# Editing a nanobody against a DUF4031 domain-containing protein

Target, a DUF4031 domain-containing protein: MIYVDTVRHYPSCKLLYKYWCHLATDGDLEELHTFAAQLGLKRSWFQPSHSGRFPHYDLVPSKRELALQLGAVAVDPVELMRVCYPDTWKVVTAGSERSAARE

Starting nanobody (VHH), numbered sequentially along the chain: QVQLQESGGGLVQPGGSLRLSCAASGSLFRIYAEGWYRQTPGNQRELVATIYSNGGPIYADSLKGRFTISRENAENTVYLQMNSLKPEDTAIYYCKYATRPPYSPSVYYWGQGTQVTVSS

In silico complex, binder last:
């Protein structure tokens, strides 16, 4: 599945654009790269999981809207980590794992 | 239990066409995407195409517009129309369904594969 999270303000970002979100997957990275290419992203903009972050692309708000139109699912940042980087999520939540909310 | 069954593979001459289909048996809940992958011996599976339930298709760049993914809305069936087939398209083709159950991570289902052979 392909996900986008919430747009956030990064006032200290050195680029012209100060508003960003993440594009990520809980599946295979080839799907993520193909999806990103359809949005007009360059492969070199990919952020691998080095430094303890999940693999992702950074999107400006206009690219986020294109991603939703193409079929990405909007989630909040906590849910994004939970589905795309479950080993880090388990460590952060220490002890009880909530693999799914129960009724 | 969900089982995926591919069909429509076989032997075809270069320049020919095939239509692959993949039908799901059993109950699939909250289908997010349906797709096709292919694999040659000694290599990893590679994406061919995916179609998103709330969006459109994506295609690997290597296809150059020769393949079209589509889905049958009523029957949980996904199709791959393959035109202008080349020997490099020879592979085992796998269908994939992606689902997102409520309050759960994505669940991925894979077919058993169908052989496509393109040779004179």
């Amino acid at each position: 599945m392909i996900y986008v999270d919430t747009v956030r303000h990064y006032p200290s970002c050195k680029l012209l654009y100060k508003y960003w979100c993440h594009l990520a997957t809980d599946g295979d990275l080839e799907e993520l790269h193909t999806f990103a290419a359809q949005l007009g992203l360059k492969r070199s903009w990919f952020q691998p999981s080095h430094s303890g972050r999940f693999p992702h692309y950074d999107l400006v708000p206009s690219k986020r809207e294109l991603a939703l139109q193409l079929g990405a699912v909007a989630v909040d940042p906590v849910e994004l980590m939970r589905v795309c980087y479950p080993d880090t999520w388990k460590v952060v939540t220490a002890g009880s794992e909530r693999s799914a909310a129960r009724e | 239990q969900v089982q995926l069954q591919e069909s429509g593979g076989g032997l075809v001459q270069p320049g020919g066409s095939l239509r692959l289909s993949c039908a799901a048996s059993g109950s699939l809940f909250r289908i997010y995407a349906e797709g096709w992958y292919r694999q040659t011996p000694g290599n990893q599976r590679e994406l061919v195409a995916t179609i998103y339930s709330n969006g459109g298709p994506i295609y690997a760049d290597s296809l150059k517009g020769r393949f079209t993914i589509s889905r049958e809305n009523a029957e949980n069936t996904v199709y791959l129309q393959m035109n202008s087939l080349k020997p490099e398209d020879t592979a085992i083709y796998y269908c994939k369904y992606a689902t997102r159950p409520p309050y759960s991570p994505s669940v991925y289902y894979w077919g058993q594969g169908t052989q496509v052979t393109v040779s004179s």

All structures and binding outcomes here were computed, and none was measured in an experiment.

## Round 1: I58F+Y103L

Binder I58, in CDR2, packed against target T34, F35, Q38 and L70, while Y103 in CDR3 had no stable contact. The pair was predicted to be severely damaging and was dropped. The model could not place the variant reliably. Phenylalanine may have been too bulky for the isoleucine site, but the edits were not tested separately.

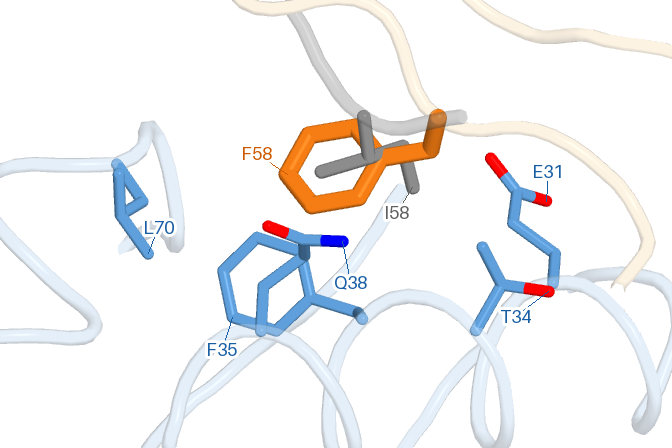
I58F beside target E31, T34, F35, Q38 and L70, with the old side chain gray, the new one orange and target residues blue. Here and below, any dashes link polar atoms that lie close in one sampled model; the text goes by what most predictions agree on, which may be fewer bonds.

## Round 2: N54M

CDR2 residue N54 only grazed target L68, Q69 and G71. Predicted binding was sharply reduced, so the starting design stayed. No trustworthy pose emerged. Such light contacts do not explain the loss, though the loop may have needed a short, neutral polar side chain here.

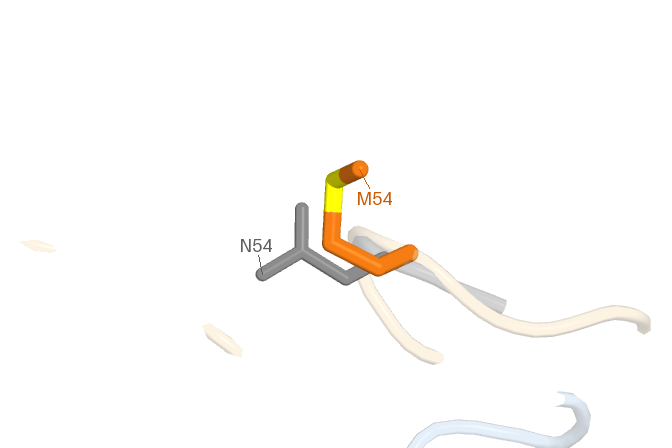
N54M laid onto the earlier pose, with no target residue near enough to draw.

## Round 3: G56N+R100K

In CDR2, the backbone of G56 hydrogen-bonded to that of target L70. In CDR3, R100 lay against target M1 and formed a salt bridge with E79. The variant ranked worse and was discarded.

N56 bonded to target Q38 and the L70 backbone, but the binder shifted and its I58 lost packing on F35, Q38 and L70. K100 kept M1 but, despite its positive charge, lost the salt bridge. Either loss could have mattered.

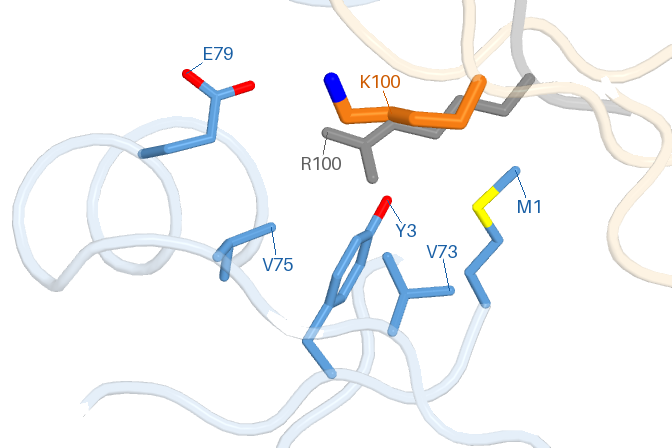
R100K with target M1, Y3, V73, V75 and E79.

## Round 4: L28F

L28, in CDR1, made no lasting contact with the target. The edit was predicted to be advantageous, and this variant became the best design so far. F28 made no lasting contact either, so the interface offered no explanation. An indirect effect on loop shape was possible.

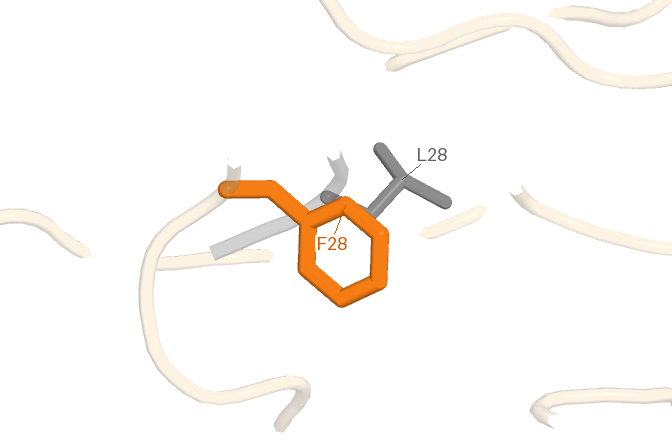
L28F, with no target residue within drawing range.

## Round 5: A33S+P57T

A33 in CDR1 had no steady contact, and P57 in CDR2 brushed target L70. Predicted binding improved, and both edits were carried forward.

S33 remained free of steady contacts, while T57 lightly touched target Q38 and L70. Binder N54 gained a hydrogen bond to the target Q69 backbone, and G56 lost its bond to L70. Removing proline may have let CDR2 settle differently, although neither edit can be credited alone.

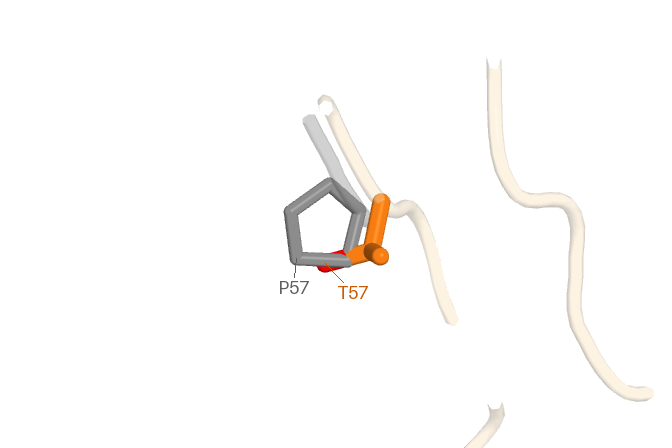
P57T, with no target residue close enough to show.

## Round 6: Y32N+P101R

CDR1 residue Y32 now rested on target M1 and V73, while P101 in CDR3 had no stable contact. The pair ranked better and joined the best design so far.

N32 retained M1, and R101 just reached target E79. Binder R100 moved its packing from M1 to V73, Y103 gained a hydrogen bond to target D76, and the T57 backbone bonded to Q38. Removing a large ring and a proline may have helped CDR3 seat against the target's acidic residues.

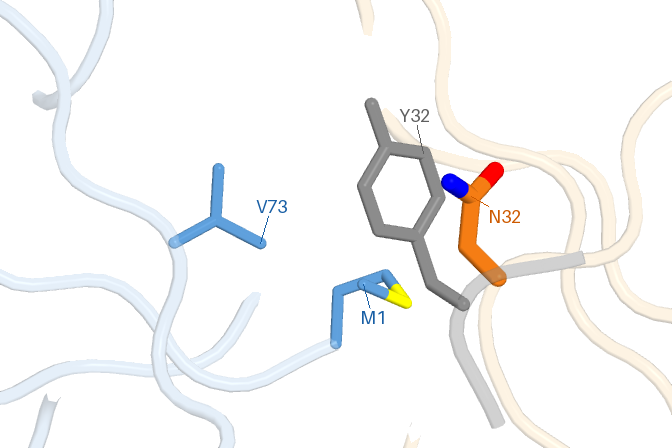
Y32N beside target M1 and V73.

## Round 7: N54D+P102V

Binder N54 now hydrogen-bonded to the backbones of target L68 and Q69, and CDR3 residue P102 grazed E79. Predicted binding was reduced, and neither edit was kept.

V102 still grazed E79, but D54 lost steady contact. Asparagine can donate hydrogen bonds to backbone carbonyls and charged aspartate cannot, making position 54 the likelier cause.

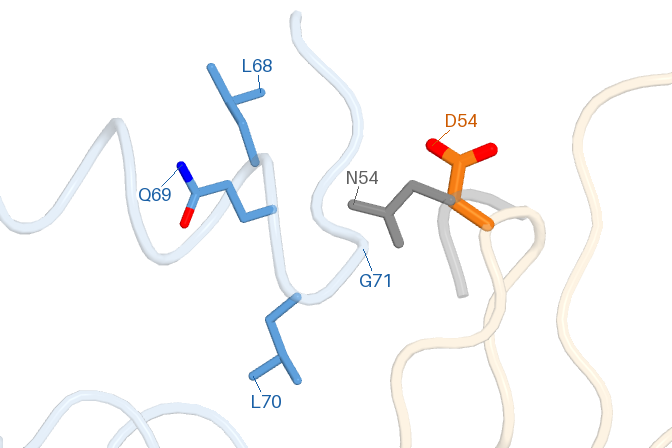
N54D with target L68, Q69, L70 and G71.

## Round 8: T57D+S104N

Binder T57 bonded through its backbone to target Q38, and S104 in CDR3 skimmed V83. The edits were predicted to be tolerated but brought no gain and were not adopted. D57 and N104 reproduced those contacts, probably because a backbone bond and a glancing touch ask little of a side chain.

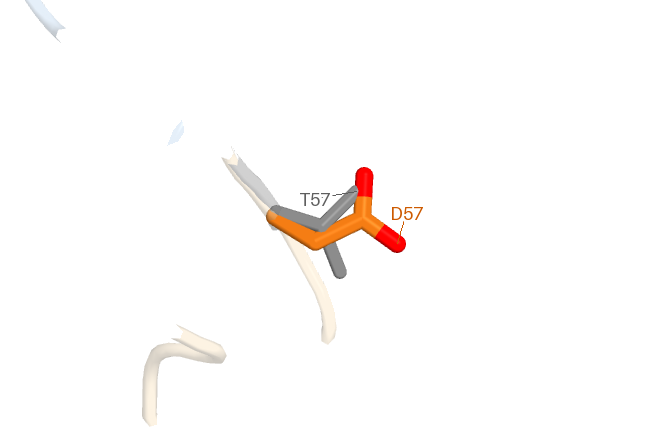
T57D, with the old binder laid onto the new pose and no target residue near enough to draw.

## Round 9: Y52W+S106Q

Y52 in CDR2 packed against target I2, F35 and G71 and hydrogen-bonded to E31. S106 in CDR3 bonded to target Y3 and D26. This variant ranked far worse and was rejected.

The pose moved. W52 lay on target M1, I2 and F35 without the E31 bond, while Q106 held D26 but lost Y3. Both replacements were larger and may have disturbed closely fitted polar contacts.

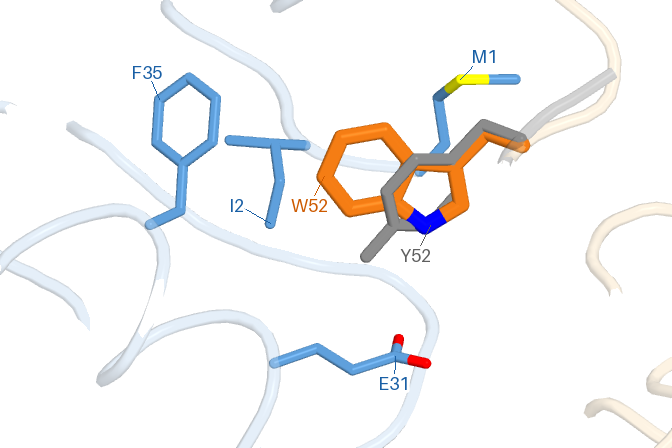
Y52W with target M1, I2, E31 and F35, the old binder laid onto the new pose.

## Round 10: P105K+Y108H

In CDR3, P105 lightly touched target D26, R82 and V83. Y108 packed on target D26 and G27, bonding to D26 and to the backbones of M1 and G27. Predicted binding was essentially unchanged, and the best design so far stood.

K105 brushed D26 and V83, and H108 only grazed D26. Binder S106 lost its Y3 bond but gained packing on M1, and Y52 lost I2. The contacts did not explain this tolerance, which suggested that Y108's bonds were not indispensable.

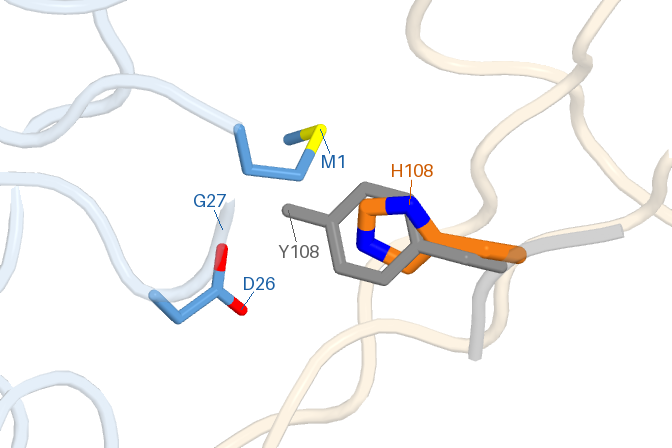
Y108H beside target M1, D26 and G27.

## Round 11: N54W+A98M

Binder N54 held the backbones of target L68 and Q69, while A98 in CDR3 sat against M1. Predicted binding fell steeply, and the pair was dropped. No reliable pose was found. As with methionine earlier, a large hydrophobic residue at 54 may have been a poor substitute for asparagine, though M98 could also have crowded the interface.

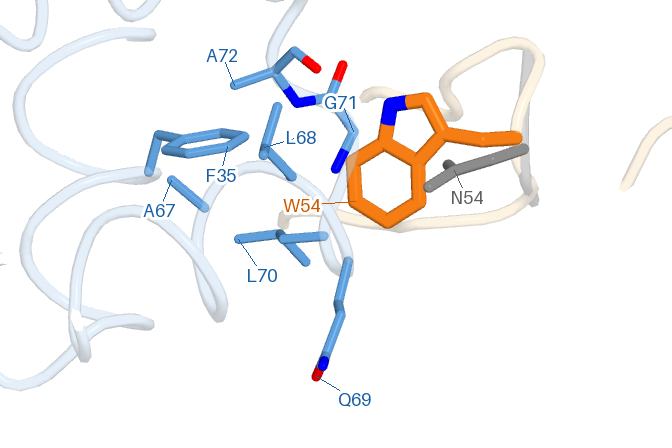
N54W laid onto the earlier pose, near target F35 and the stretch from A67 to A72.

## Round 12: S106M+Y108W

Binder S106 bonded to target Y3 and D26, and Y108 engaged M1, D26 and G27. Together the edits were predicted to be highly damaging, so both were discarded.

In a shifted pose, M106 merely packed on target D26, and W108 on G27 and D28. The hydrogen bonds of both positions vanished. Since histidine at 108 had been tolerated, added bulk or the loss of serine's hydroxyl seemed likelier causes than the loss of tyrosine itself.

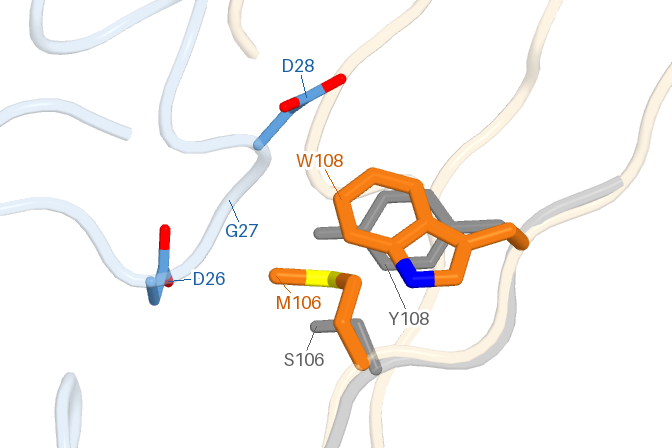
S106M+Y108W with target D26, G27 and D28, the old binder laid onto the new pose.

## Round 13: G56A+Y59V

In CDR2, G56 now only brushed target L70, and Y59 skimmed T34 and Q38. The variant ranked worse and was not kept.

A56 packed on L70 and V59 kept the light contacts, but binder N54 lost its bond to the target L68 backbone. Both replacements of G56 had fared poorly, so glycine's flexibility may have mattered, though each came with another edit.

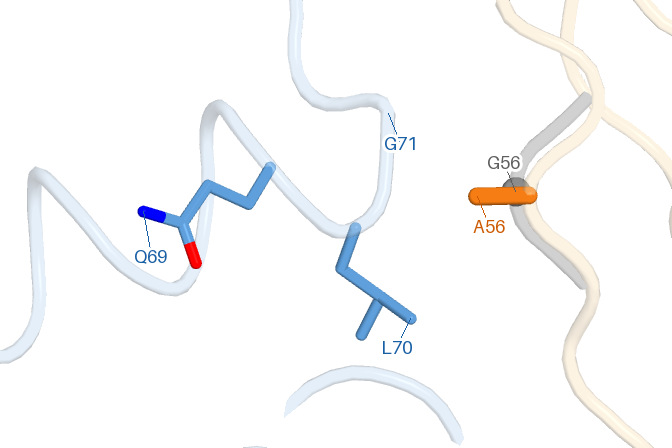
G56A near target Q69, L70 and G71, the old binder laid onto the new pose.

## Round 14: R100N

Binder R100 packed on target V73 and formed a salt bridge with E79. The edit reduced predicted binding, and arginine stayed.

N100 had no stable contact, and binder Y103 lost its hold on target D76 and V78. Arginine probably both anchored CDR3 and positioned Y103. Lysine had also missed E79, suggesting that the long reach and guanidinium group mattered beyond charge alone.

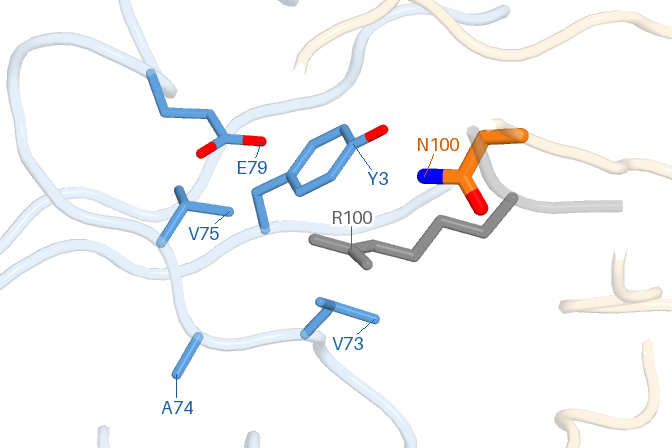
R100N with target Y3, V73, A74, V75 and E79.

## Round 15: N32M+S33A

Binder N32 rested on target M1, which S33 now touched lightly. The pair was predicted to be neutral and was not carried forward.

M32 kept the M1 packing, while A33 had no steady contact. Binder R100 gained packing on M1, and K96 lost a salt bridge with target E31. Position 32 apparently accepted either polar or hydrophobic character, and serine at 33 seemed dispensable in this setting.

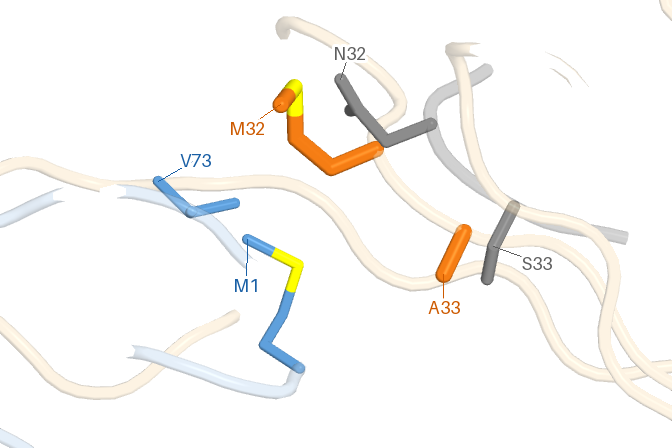
N32M+S33A beside target M1 and V73.

## Round 16: S104Y+P105A

Binder S104 grazed target V83, and P105 grazed D26, R82 and V83. The variant ranked about the same, leaving the best design so far in place.

Y104 skimmed target V83 and R102, A105 skimmed D26 and V83, and binder Y103 lost packing on D76. Both edited positions probably lay at the rim, where side-chain size mattered little.

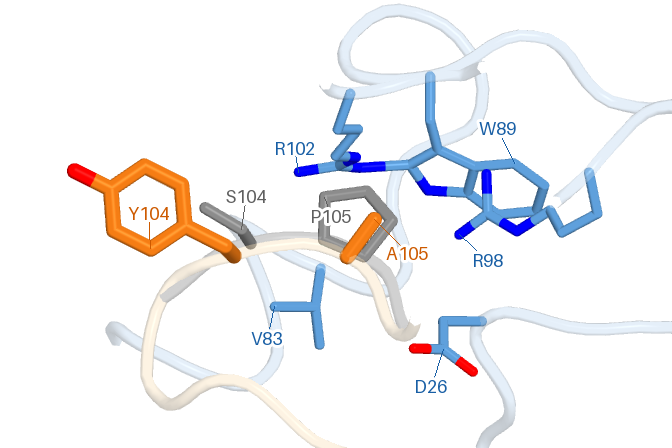
S104Y+P105A with target D26, V83, W89, R98 and R102, the old binder laid onto the new pose.

## Round 17: N32R+Y108F

Binder N32 packed against target M1, and Y108 bonded to M1, D26 and G27. Predicted binding was greatly reduced, and the edits were rejected.

The model found no dependable pose. Phenylalanine lacks tyrosine's hydroxyl, but histidine had lost the same bonds without penalty. A wholly nonpolar ring beside target D26, or a long charged residue beside M1, might have been responsible.

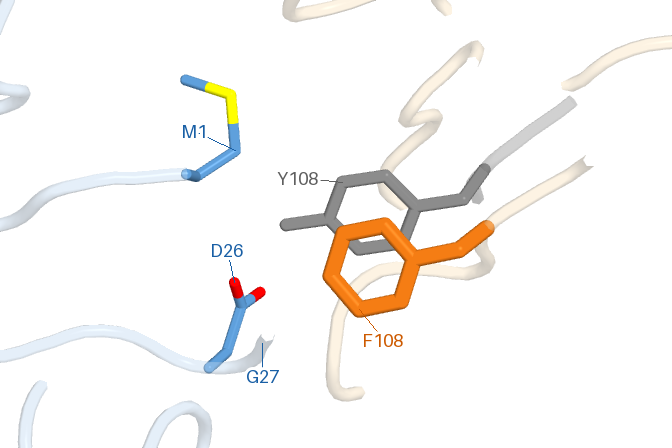
Y108F with target M1, D26 and G27.

## Round 18: Y103M+S106T

Binder Y103 packed on target D76, V78, E79 and R82, bonding to D76 and, through its backbone, to E79. S106 bonded to target Y3 and D26. The pair was predicted to be damaging and was dropped.

M103 retained only packing on E79, with a backbone bond to R82. T106 still bonded to Y3 and D26 and added packing on M1, though its backbone bond was gone. Losing tyrosine's broad ring and hydroxyl seemed the likelier cost.

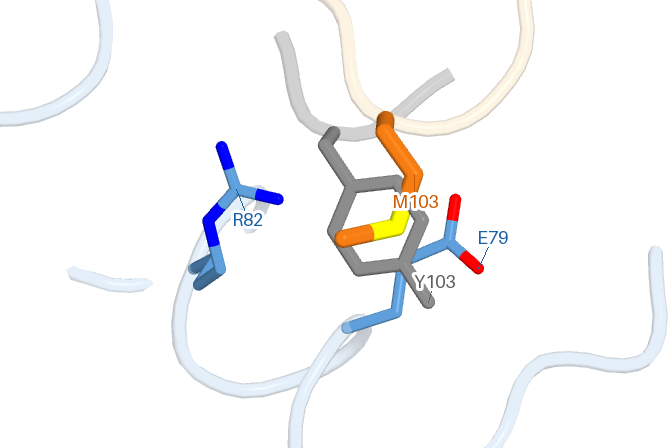
Y103M beside target E79 and R82, the old binder laid onto the new pose.

## Round 19: Y52F+A98W

Binder Y52 lay against target I2, F35 and G71 and bonded to E31, while A98 touched M1. The variant ranked worse and was set aside.

F52 kept the packing but had no hydroxyl for E31, and W98 covered target M1 and D26. The pose shifted, and binder K96 lost its salt bridges with D28 and E31. The missing hydroxyl, the bulk at 98, or both may have been to blame.

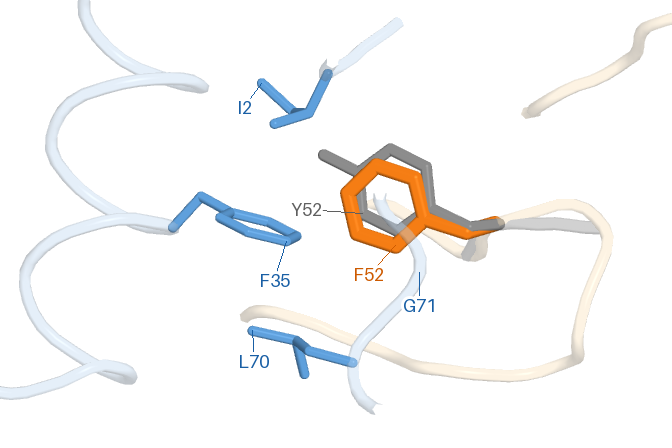
Y52F with target I2, F35, L70 and G71, the old binder laid onto the new pose.

## The best design

The overall best came from round 6 and carried L28F+Y32N+A33S+P57T+P101R. It ranked far better than the start, and its interface was predicted with confidence.

Final sequence: QVQLQESGGGLVQPGGSLRLSCAASGSFFRINSEGWYRQTPGNQRELVATIYSNGGTIYADSLKGRFTISRENAENTVYLQMNSLKPEDTAIYYCKYATRRPYSPSVYYWGQGTQVTVSS

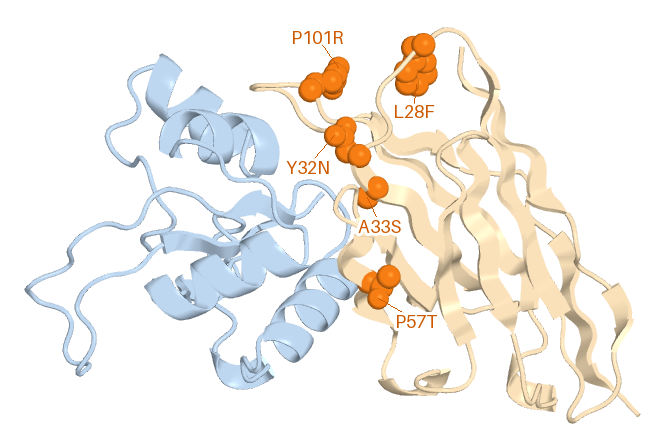
The whole final complex, with the target pale blue, the binder pale orange and side chains differing from the start as orange spheres.

## What this target wants from a binder

The predictions favored a CDR2 that combined hydrophobic packing with precise hydrogen bonds. Binder Y52 supplied a ring for target I2, F35 and G71 and a hydroxyl for E31. I58 offered a branched aliphatic side chain to T34, F35 and L70, and N54 a small neutral donor to the L68 and Q69 backbones. In the framework, Y37 met target D28, and L47 met E30 and T34, though neither was varied.

In CDR3, the predictions favored partners for the target's acidic residues: arginine at 100 for E79, tyrosine at 103 for D76 and the adjoining helix, and a small hydroxyl side chain at 106 for D26 and Y3. Binder K96 paired with target D28 and E31, and position 108 accepted either tyrosine or histidine near D26. Binder positions 57, 104 and 105 were permissive, and the gains came from residues with little direct contact or, at 32, with replaceable contact.

The clearest edits to avoid were N54M and R100N, each unfavorable on its own. The predictions also disfavored other replacements of N54, the loss of Y52, G56 or Y103, and added bulk at binder positions 58, 98 and 106, although that evidence came only from paired edits.